Designing a minibinder against a bacterial thiol-disulfide oxidoreductase

The most distinctive residue at this site is a tryptophan near the end of the target chain, followed directly by a phenylalanine, so that two aromatic side chains stand together at one edge of the surface. The target is a thiol-disulfide oxidoreductase from Bacteria, a member of a broad class of enzymes that exchange disulfide bonds. Everything here is computed, not measured: the complexes are models of target and binder together, and each binding outcome is a prediction drawn from them.

Target sequence: MKPLLLFDGYCLLCQASVHFILKYERDDSLQFAPLHAEISQKILSEHGLDSNYVDSLVFYNGKECLVKSDAALMAASYLKLPWSILKFLSVLPKFLRDPVYDWIAKNRYRWFGKDTSCLLPTPELENRFHQD

Starting binder, a minibinder of 68 residues: LKFFKKFFRRFKRYRYYFRRYYLSYRILRENGGSLSSAEYERQKRRMEEAFDKMIKSSFFIHFFFFFL

The two are predicted to dock like this:
């Protein structure tokens, strides 16, 4: 199955990150879904996460869910150079990467704002998204 | 000290262009169906220009915030 990136649809920074991925991706392998969508909630509950999880990006490859910096670095591996070199940060231990991720995630709404509605892509990219 | 000054300057630029990006994106999302074809393309171009400037102005800042 195609890999699926679950993102916070109300977070403006997260929407910009999805836009970045769509702009700099090597190919159209990735699919996207908001974390609050039905498909996302089902995937999260099947893998031991709260069905209302919104603490981070989640990368689903059809078998396991990666969260926080693991998800972000996996998503970066789908990008064109030079952006794909960010995947090499995975050599850092998770206990070093995730606190930085958590600090940013904790402040994302304060720094960049929150929308009252789920953010959607441009119309030409709607076939990349699972919105239920 | 010099690192922190450079970081905050880049962070301010990143947030400035992020705000401009978001405004154009919101116009397209909320009013896209009511915009003329020319206005739609103008707002889309403005959105992409702001996004490109956001990325160019702070490569490392975007890295720290990209993954959310």
């Amino acid at each position: 199955m195609k890999p699926l990136l679950l993102f916070d649809g109300y977070c403006l920074l997260c929407q910009a990150s999805v836009h970045f991925i769509l702009k700099y991706e090597r190919d159209d392998s990735l699919q996207f879904a908001p974390l609050h969508a039905e498909i996302s909630q089902k995937i999260l509950s099947e893998h031991g996460l709260d069905s209302n999880y919104v603490d981070s990006l989640v990368f689903y490859n059809g078998k396991e869910c990666l969260v926080k910096s693991d998800a972000a670095l996996m998503a970066a591996s789908y990008l064109k150079l030079p952006w794909s070199i960010l995947k090499f940060l995975s050599v850092l231990p998770k206990f070093l990467r995730d606190p930085v991720y958590d600090w940013i995630a904790k402040n994302r709404y304060r720094w960049f704002g929150k929308d009252t509605s789920c953010l959607l892509p441009t119309p030409e990219l709607e076939n990349r998204f699972h919105q239920d | 000290l010099k690192f922190f000054k450079k970081f905050f300057r880049r962070f301010k630029r990143y947030r400035y262009y992020f705000r401009r990006y978001y405004l154009s994106y919101r116009i397209l999302r909320e009013n896209g169906g009511s915009l003329s074809s020319a206005e739609y393309e103008r707002q889309k171009r403005r959105m992409e220009e702001a996004f490109d400037k956001m990325i160019k102005s702070s490569f490392f800042i975007h890295f720290f915030f990209f993954f959310l």

The aromatic pair is the target's W111 and F112. Beside it lies a greasy helix with L12, L13, A16 and F20 on its face, joined by the polar H19 and the charged K23. Further greasy patches come from A72 and A76, from W83 and L86, and from Y101, I104 and A105. A loop running from D115 to L120 adds an acidic spot. The binder meets all this with three helices and a short C-terminal tail. In helix 1, F11, Y14 and F18 face the aromatic edge, while Y21, Y22 and Y25 run along the first target helix and the loop. Helix 2 brings D52 to K23. Helix 3 and the tail, residues 59 to 68, are rich in phenylalanine and cover the remaining greasy patches.

The first candidate carries K44→H, in helix 2. Here is the call for K44→H: binding is predicted flat. The template's K44 forms a salt bridge with the target's E124, and H44 makes no lasting contact. That charge pair probably sits too far out on the rim to matter much. The template stays as it was.

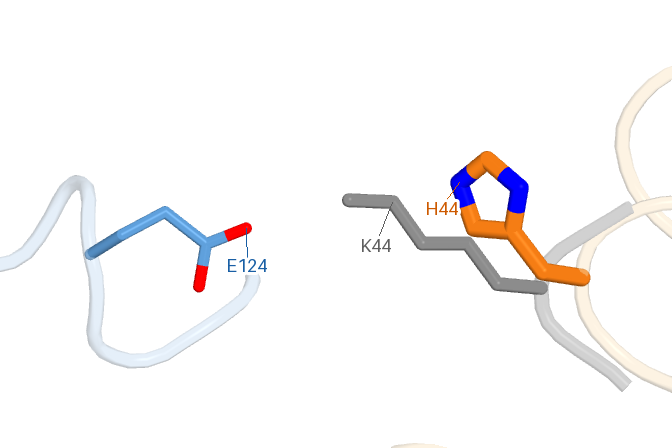
K44→H near the target's E124, with the old side chain in gray, the new one in orange and the target in blue. In every panel, a dashed line is a polar contact in that particular model; the text follows the consensus of the predictions, so the two can differ.

The next candidate makes three edits together at the end of the binder: F64→L, F66→I and L68→V. The binder bearing them is predicted to outperform the template. L64 still rests on I104, as F64 did. I66 keeps its backbone hydrogen bond to S17 and its packing on S17 and F20, gives up I21 and L79, and gains A16. V68 holds Y101, I104 and A105, loses L13 and picks up R108. The smaller greasy side chains may simply fit this patch with less crowding, but the three edits came together and none can be credited alone. All three are carried forward.

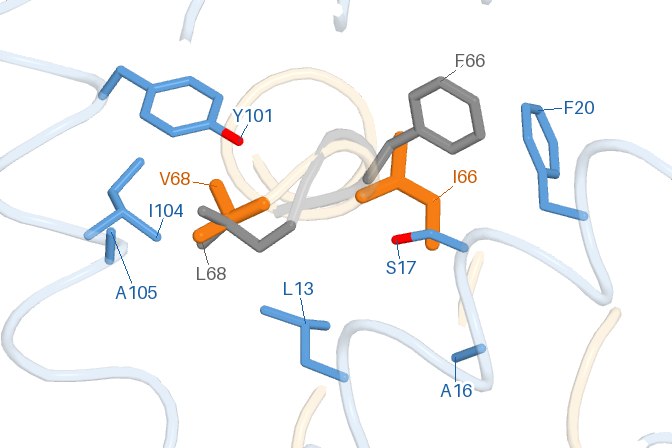
L68→V and F66→I, with the target's L13, A16, S17, F20, Y101, I104 and A105.

Position 44 comes up again, this time as K44→F. Incorporating K44→F is predicted not to alter affinity. In the new template K44 only grazes E124, and F44 touches nothing steadily. Y21 also loses its hydrogen bond to H19. An exposed phenylalanine with no greasy partner has little to offer, which fits the flat result. The edit is not kept.

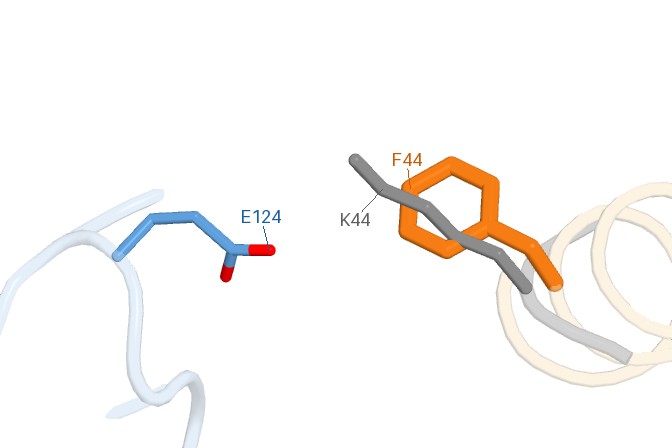
K44→F near the target's E124.

R26→K is a conservative edit in helix 1. What R26→K does to binding is, by prediction, leave it as is. Neither side chain makes a steady contact with the target, and both carry a positive charge, so little change would be expected. Y25 loses its packing on Q15 without visible cost. The template stands.

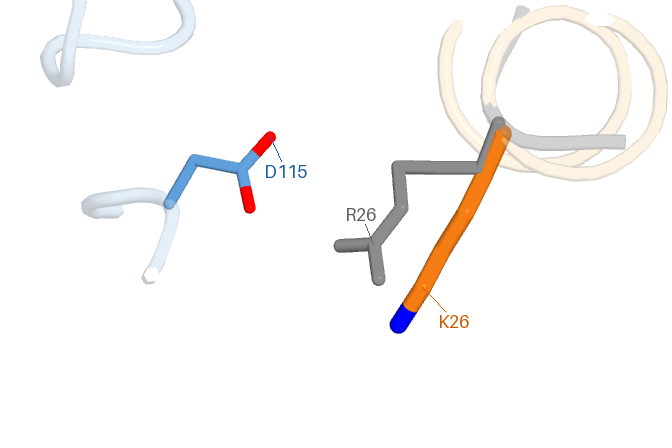
R26→K near the target's D115.

R15→H sits further up helix 1, by the aromatic pair. Here is the call for R15→H: predicted binding is flat. R15 hydrogen-bonds to the backbone of W111 and packs on F112, and H15 does both as well, which probably explains the tie. Two neighboring contacts disappear, F11 on W111 and Y25 on Q15. The edit is left out.

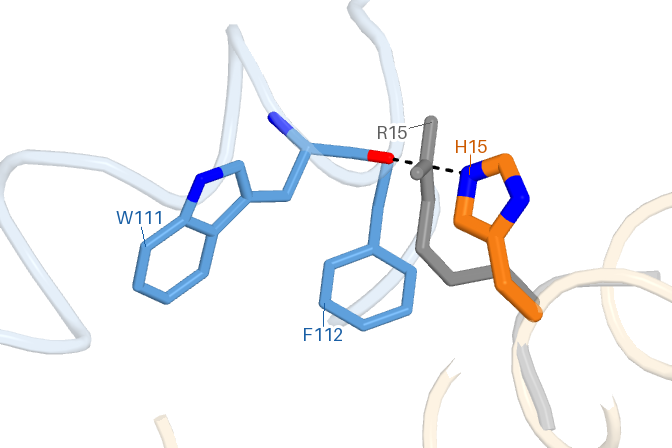
R15→H beside the target's W111 and F112.

Y21→W exchanges one aromatic for a larger one in the middle of helix 1. The candidate bearing Y21→W is predicted to outperform the template. Y21 packs on A16 and H19 and hydrogen-bonds to Q15 and H19. W21 keeps the packing and loses both hydrogen bonds. The likely inference is that the broader aromatic surface is worth more here than the polar contacts it replaces. W21 joins the template.

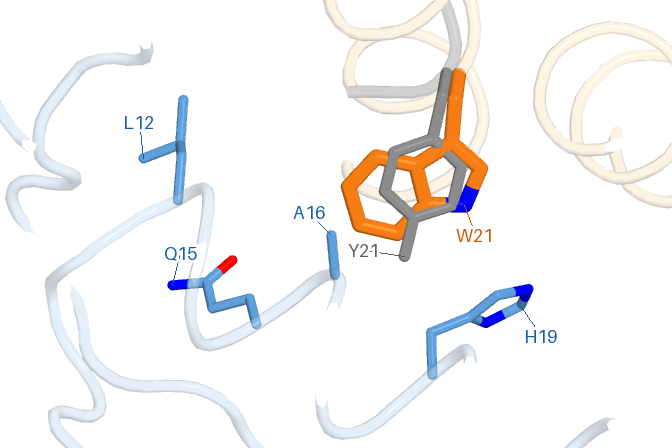
Y21→W over the target's L12, Q15, A16 and H19.

F67→L lies in the tail. Incorporating F67→L is predicted to boost affinity. F67 spreads over F20, I21, L57, A72, A75, A76 and L79, with a backbone hydrogen bond to Y101. L67 touches only I21, A72 and A76, and its backbone now bonds to S17, a bond that I66 gives up. F65 also loses L13. The contact list shrinks, so it does not explain the gain; a less bulky side chain may suit the small alanines better. L67 is carried forward.

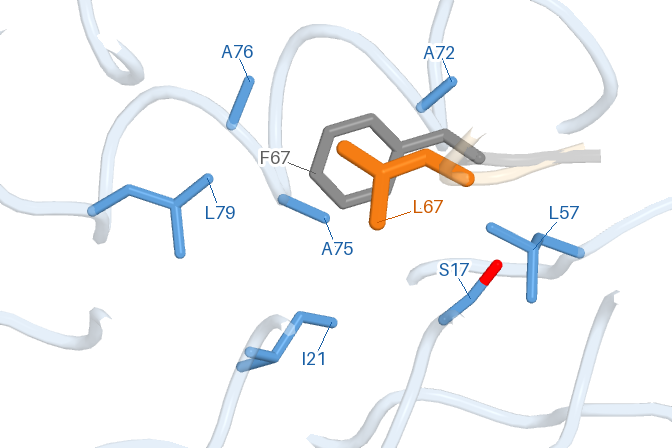
F67→L among the target's S17, I21, L57, A72, A75, A76 and L79.

L64→Y returns to helix 3, on one of the positions already edited. What L64→Y does to binding is, by prediction, weaken it. L64 packs on I104, whereas Y64 hardly reaches it, and F63 loses W83. The tyrosine's polar hydroxyl is probably a poor match for a greasy partner. L64 stays.

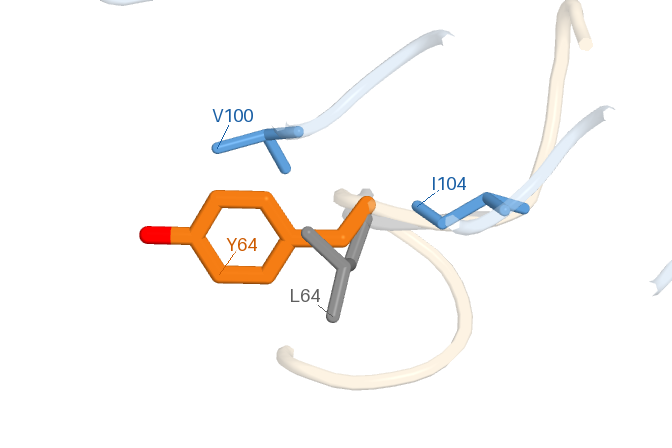
L64→Y near the target's V100 and I104.

G33→R is placed at the far end of helix 1. Here is the call for G33→R: binding is predicted flat. G33 touches nothing, and R33 brushes only lightly against P123. W21 gains Q15 and R29 gains a hydrogen bond to S117, yet these additions do not move the prediction. The template is unchanged.

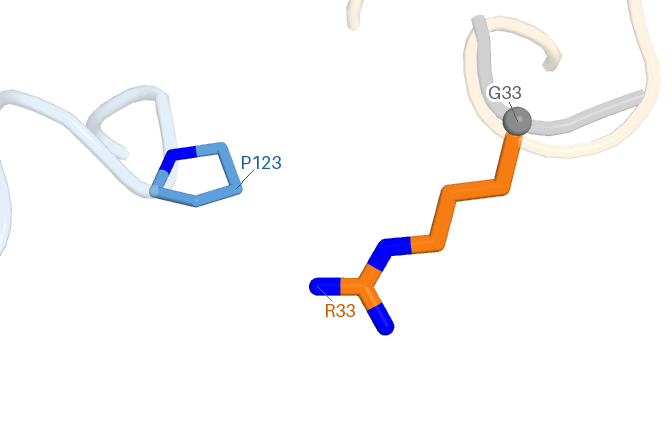
G33→R near the target's P123.

R26→K is tried a second time, now on the improved template. The binder bearing R26→K is predicted to perform like the template. This time K26 forms a salt bridge with D115 where R26 has no steady contact. One more charge pair is apparently not enough to register, perhaps because water competes for it. R26 remains.

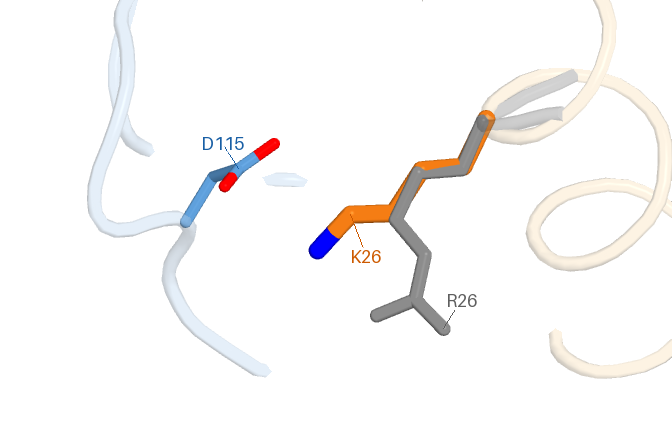
R26→K near the target's D115.

The following candidate combines F11→I, Y22→Q, R29→K and D52→F. Incorporating these four edits is predicted to reduce affinity. F11 packs on W111 and F112, and I11 reaches neither. Y22 packs on L12 and hydrogen-bonds to D115, and Q22 keeps only L12. K29 holds the salt bridge to D115 but trades a hydrogen bond with Q15 for one with S117. D52 has a salt bridge with K23, and F52 has no contact. The lost aromatic and charged partners plausibly add up, though the share of each edit is unknown. All four are dropped.

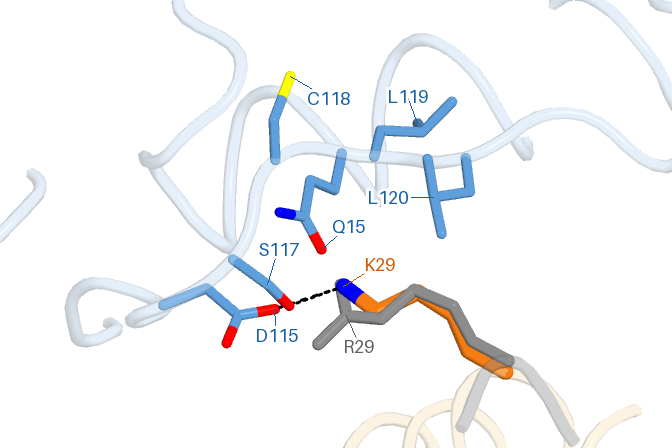
R29→K with the target's Q15, D115, S117, C118, L119 and L120.

Four edits now fall close together in helix 3 and the tail: F63→L, F65→L, I66→F and L67→F. What this set does to binding is, by prediction, weaken it. L63 keeps W83 and L86. L65 holds I104 and F112, gains L13 and loses W111. F66 is left with S17 alone, without A16 and F20. F67 moves to A76, L79 and L86 and loses the backbone bond to S17. Putting bulky rings back into the tail may crowd it, but the set cannot be separated. None of it is kept.

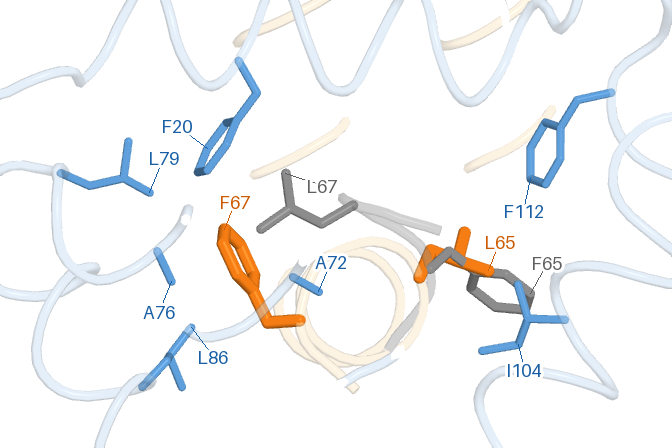
L67→F and F65→L, with the old binder laid onto the new pose and the target's F20, A72, A76, L79, L86, I104 and F112.

Another group of four spans all three helices: Y14→R, F18→M, E48→K and F63→P. Here is the call for this group: binding is predicted to be far down. In the template, Y14 packs on F112, F18 on L12, L13, A16 and F112, and F63 on W83 and L86, while E48 hydrogen-bonds to H19 and pairs with K23. The model of the new complex is too uncertain for its contacts to be read. A proline inside a helix is a plausible source of trouble, but no single edit can be blamed. The template stands.

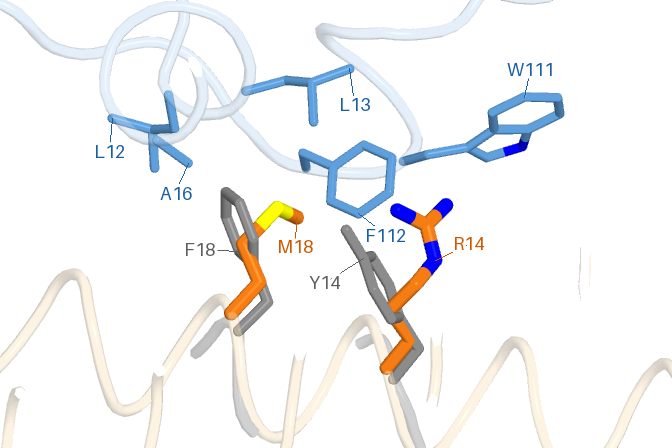
F18→M and Y14→R, laid onto the earlier design's pose, with the target's L12, L13, A16, W111 and F112.

R13→L is a single edit in helix 1. The candidate bearing R13→L is predicted to perform like the template. Neither R13 nor L13 of the binder has a steady contact with the target, so a change from charged to greasy has little to act on there. It is not adopted.

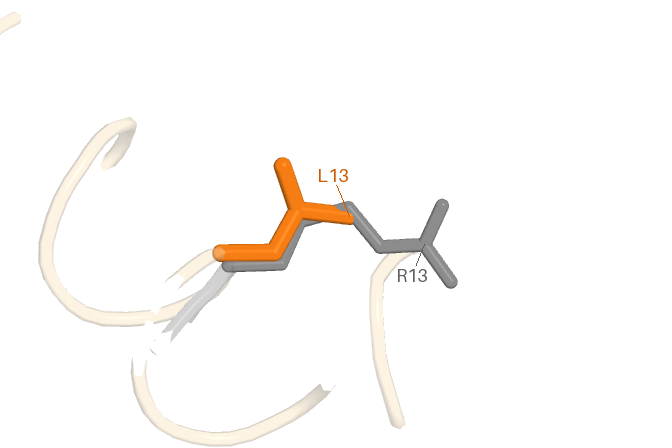
R13→L on the binder, with no target residue close enough to be drawn.

R15→Q revisits the position beside the aromatic pair. Incorporating R15→Q is predicted not to alter affinity. Q15 of the binder keeps the hydrogen bond to the backbone of W111 but loses the packing on F112. The retained bond may be what matters, since the positive charge seems dispensable. R15 stays for now.

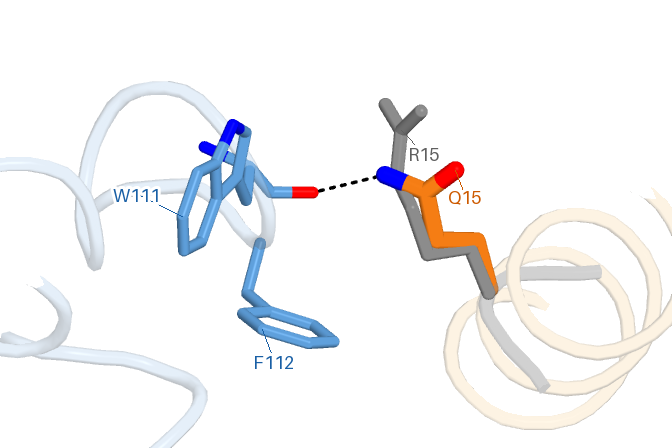
R15→Q beside the target's W111 and F112.

F63→Y adds a hydroxyl in helix 3. What F63→Y does to binding is, by prediction, leave it as is. Y63 still packs on W83 and L86 and gains a hydrogen bond to the backbone of P82. The greasy contact is unchanged, and the extra bond apparently adds little. F63 remains.

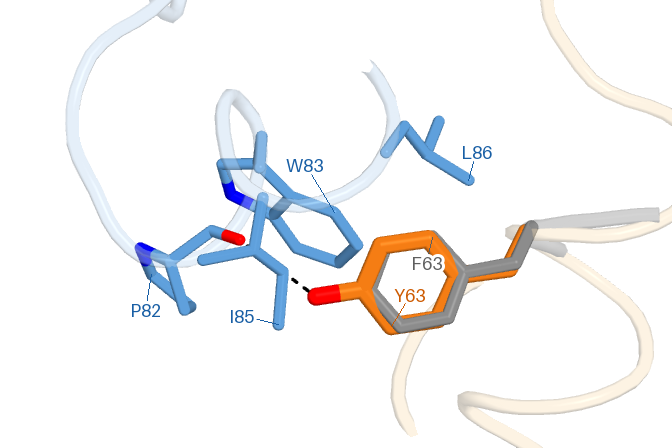
F63→Y near the target's P82, W83, I85 and L86.

I66→Y places a larger, more polar side chain in the tail. Here is the call for I66→Y: predicted binding is down. I66 packs on A16, S17 and F20. Y66 keeps F20 but swings to I21, L79 and L86. F65 gains L13, while F11 loses F112, Y25 loses L119 and R29 loses its bond to Q15. The tyrosine's size probably disturbs the fit around it. I66 is retained.

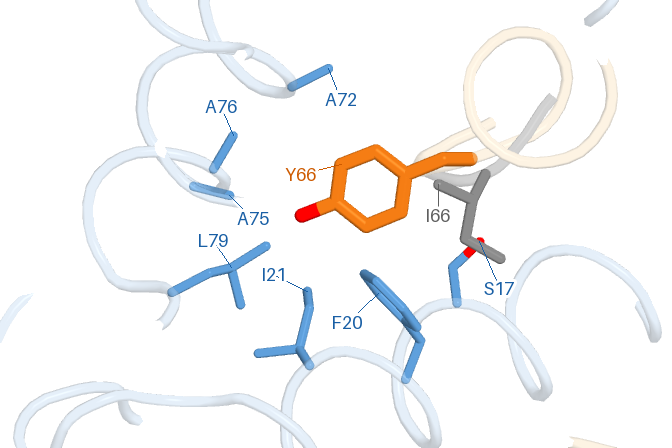
I66→Y with the target's S17, F20, I21, A72, A75, A76 and L79.

The next candidate joins K5→R, R15→Q, F18→L and F63→L. The binder bearing these four edits is predicted to outperform the template. R5 touches nothing, as K5 did. Q15 keeps both the bond to the W111 backbone and the packing on F112. L18 still covers L12, L13, A16 and F112, and L63 still covers W83 and L86. Around them, W21 gains Q15, Y22 gains packing on D115, and Y25 gains a hydrogen bond to the backbone of L120, while R29 loses its bond to Q15. Leucine evidently can fill these greasy spots, but the contacts do not show which edit helps. All four are carried forward.

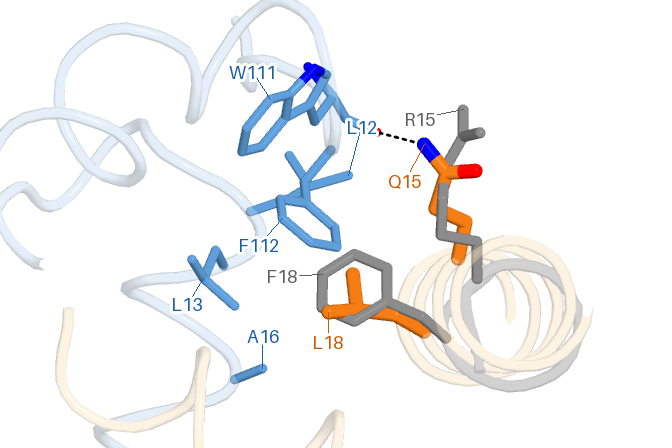
F18→L and R15→Q with the target's L12, L13, A16, W111 and F112.

L67→A trims the tail side chain further. Incorporating L67→A is predicted to reduce affinity greatly. L67 packs on I21, A72 and A76 and has a backbone bond to S17. A67 has only L86. L64 loses I104, and V68 loses A105 and its backbone bond to Y101, though it gains V100, and F65 gains L13. Alanine is probably too small to fill this pocket and hold the tail in place. L67 stays.

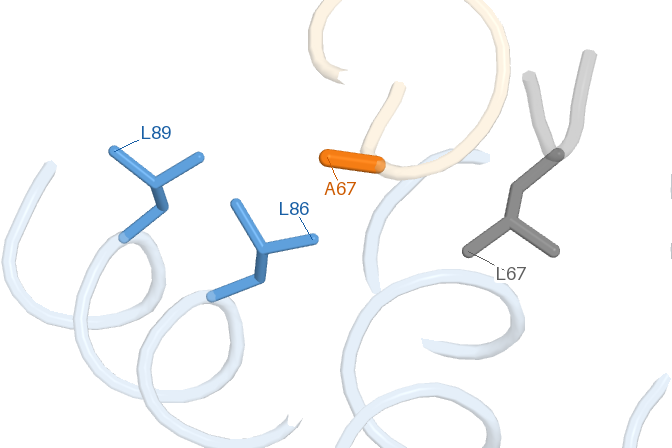
L67→A, with the old binder laid onto the new pose and the target's L86 and L89.

The best design overall is therefore the one that took in K5→R, R15→Q, F18→L and F63→L on top of the earlier gains, and it is predicted to bind far better than the starting binder.

Best design: LKFFRKFFRRFKRYQYYLRRWYLSYRILRENGGSLSSAEYERQKRRMEEAFDKMIKSSFFIHLLFILV

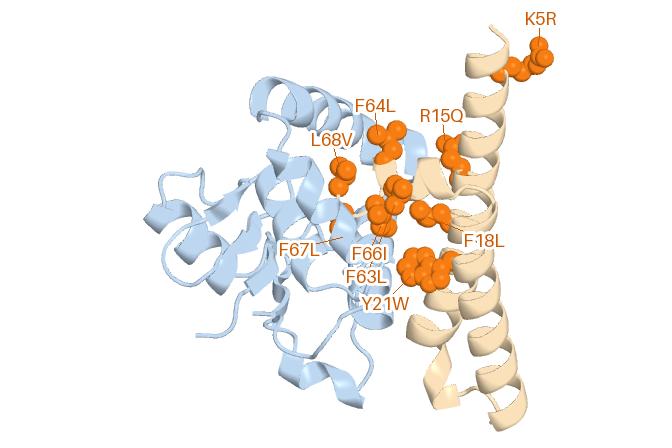
The whole complex of the best design, with the target in pale blue, the binder in pale orange and the side chains that differ from the start as orange spheres.

What this target wants, as far as the predictions favor anything, is a greasy surface of well-chosen size. The clearest position is 67, where leucine is favored over both phenylalanine and the much worse alanine. Position 21 favors tryptophan over tyrosine against A16 and H19. Position 64 should stay greasy to meet I104, and position 66 favors isoleucine over tyrosine. Position 63 accepts phenylalanine or tyrosine, and leucine also appears there in the best design. Leucine at 18 and valine at 68 arrived only in groups, so their own worth is uncertain.

Polar needs are narrower. Position 15 tolerates arginine, histidine or glutamine, all of which can bond to the backbone of W111. It seems prudent to keep F11 on the aromatic pair, Y22 and R29 near D115, and D52 opposite K23, although the case for each rests on a mixed set of edits. Positions 13, 26, 33 and 44 look nearly indifferent to the edits tried. The predictions advise against tyrosine at 64 or 66 and alanine at 67, and they give reason for caution about bulky rings in the tail and proline in helix 3.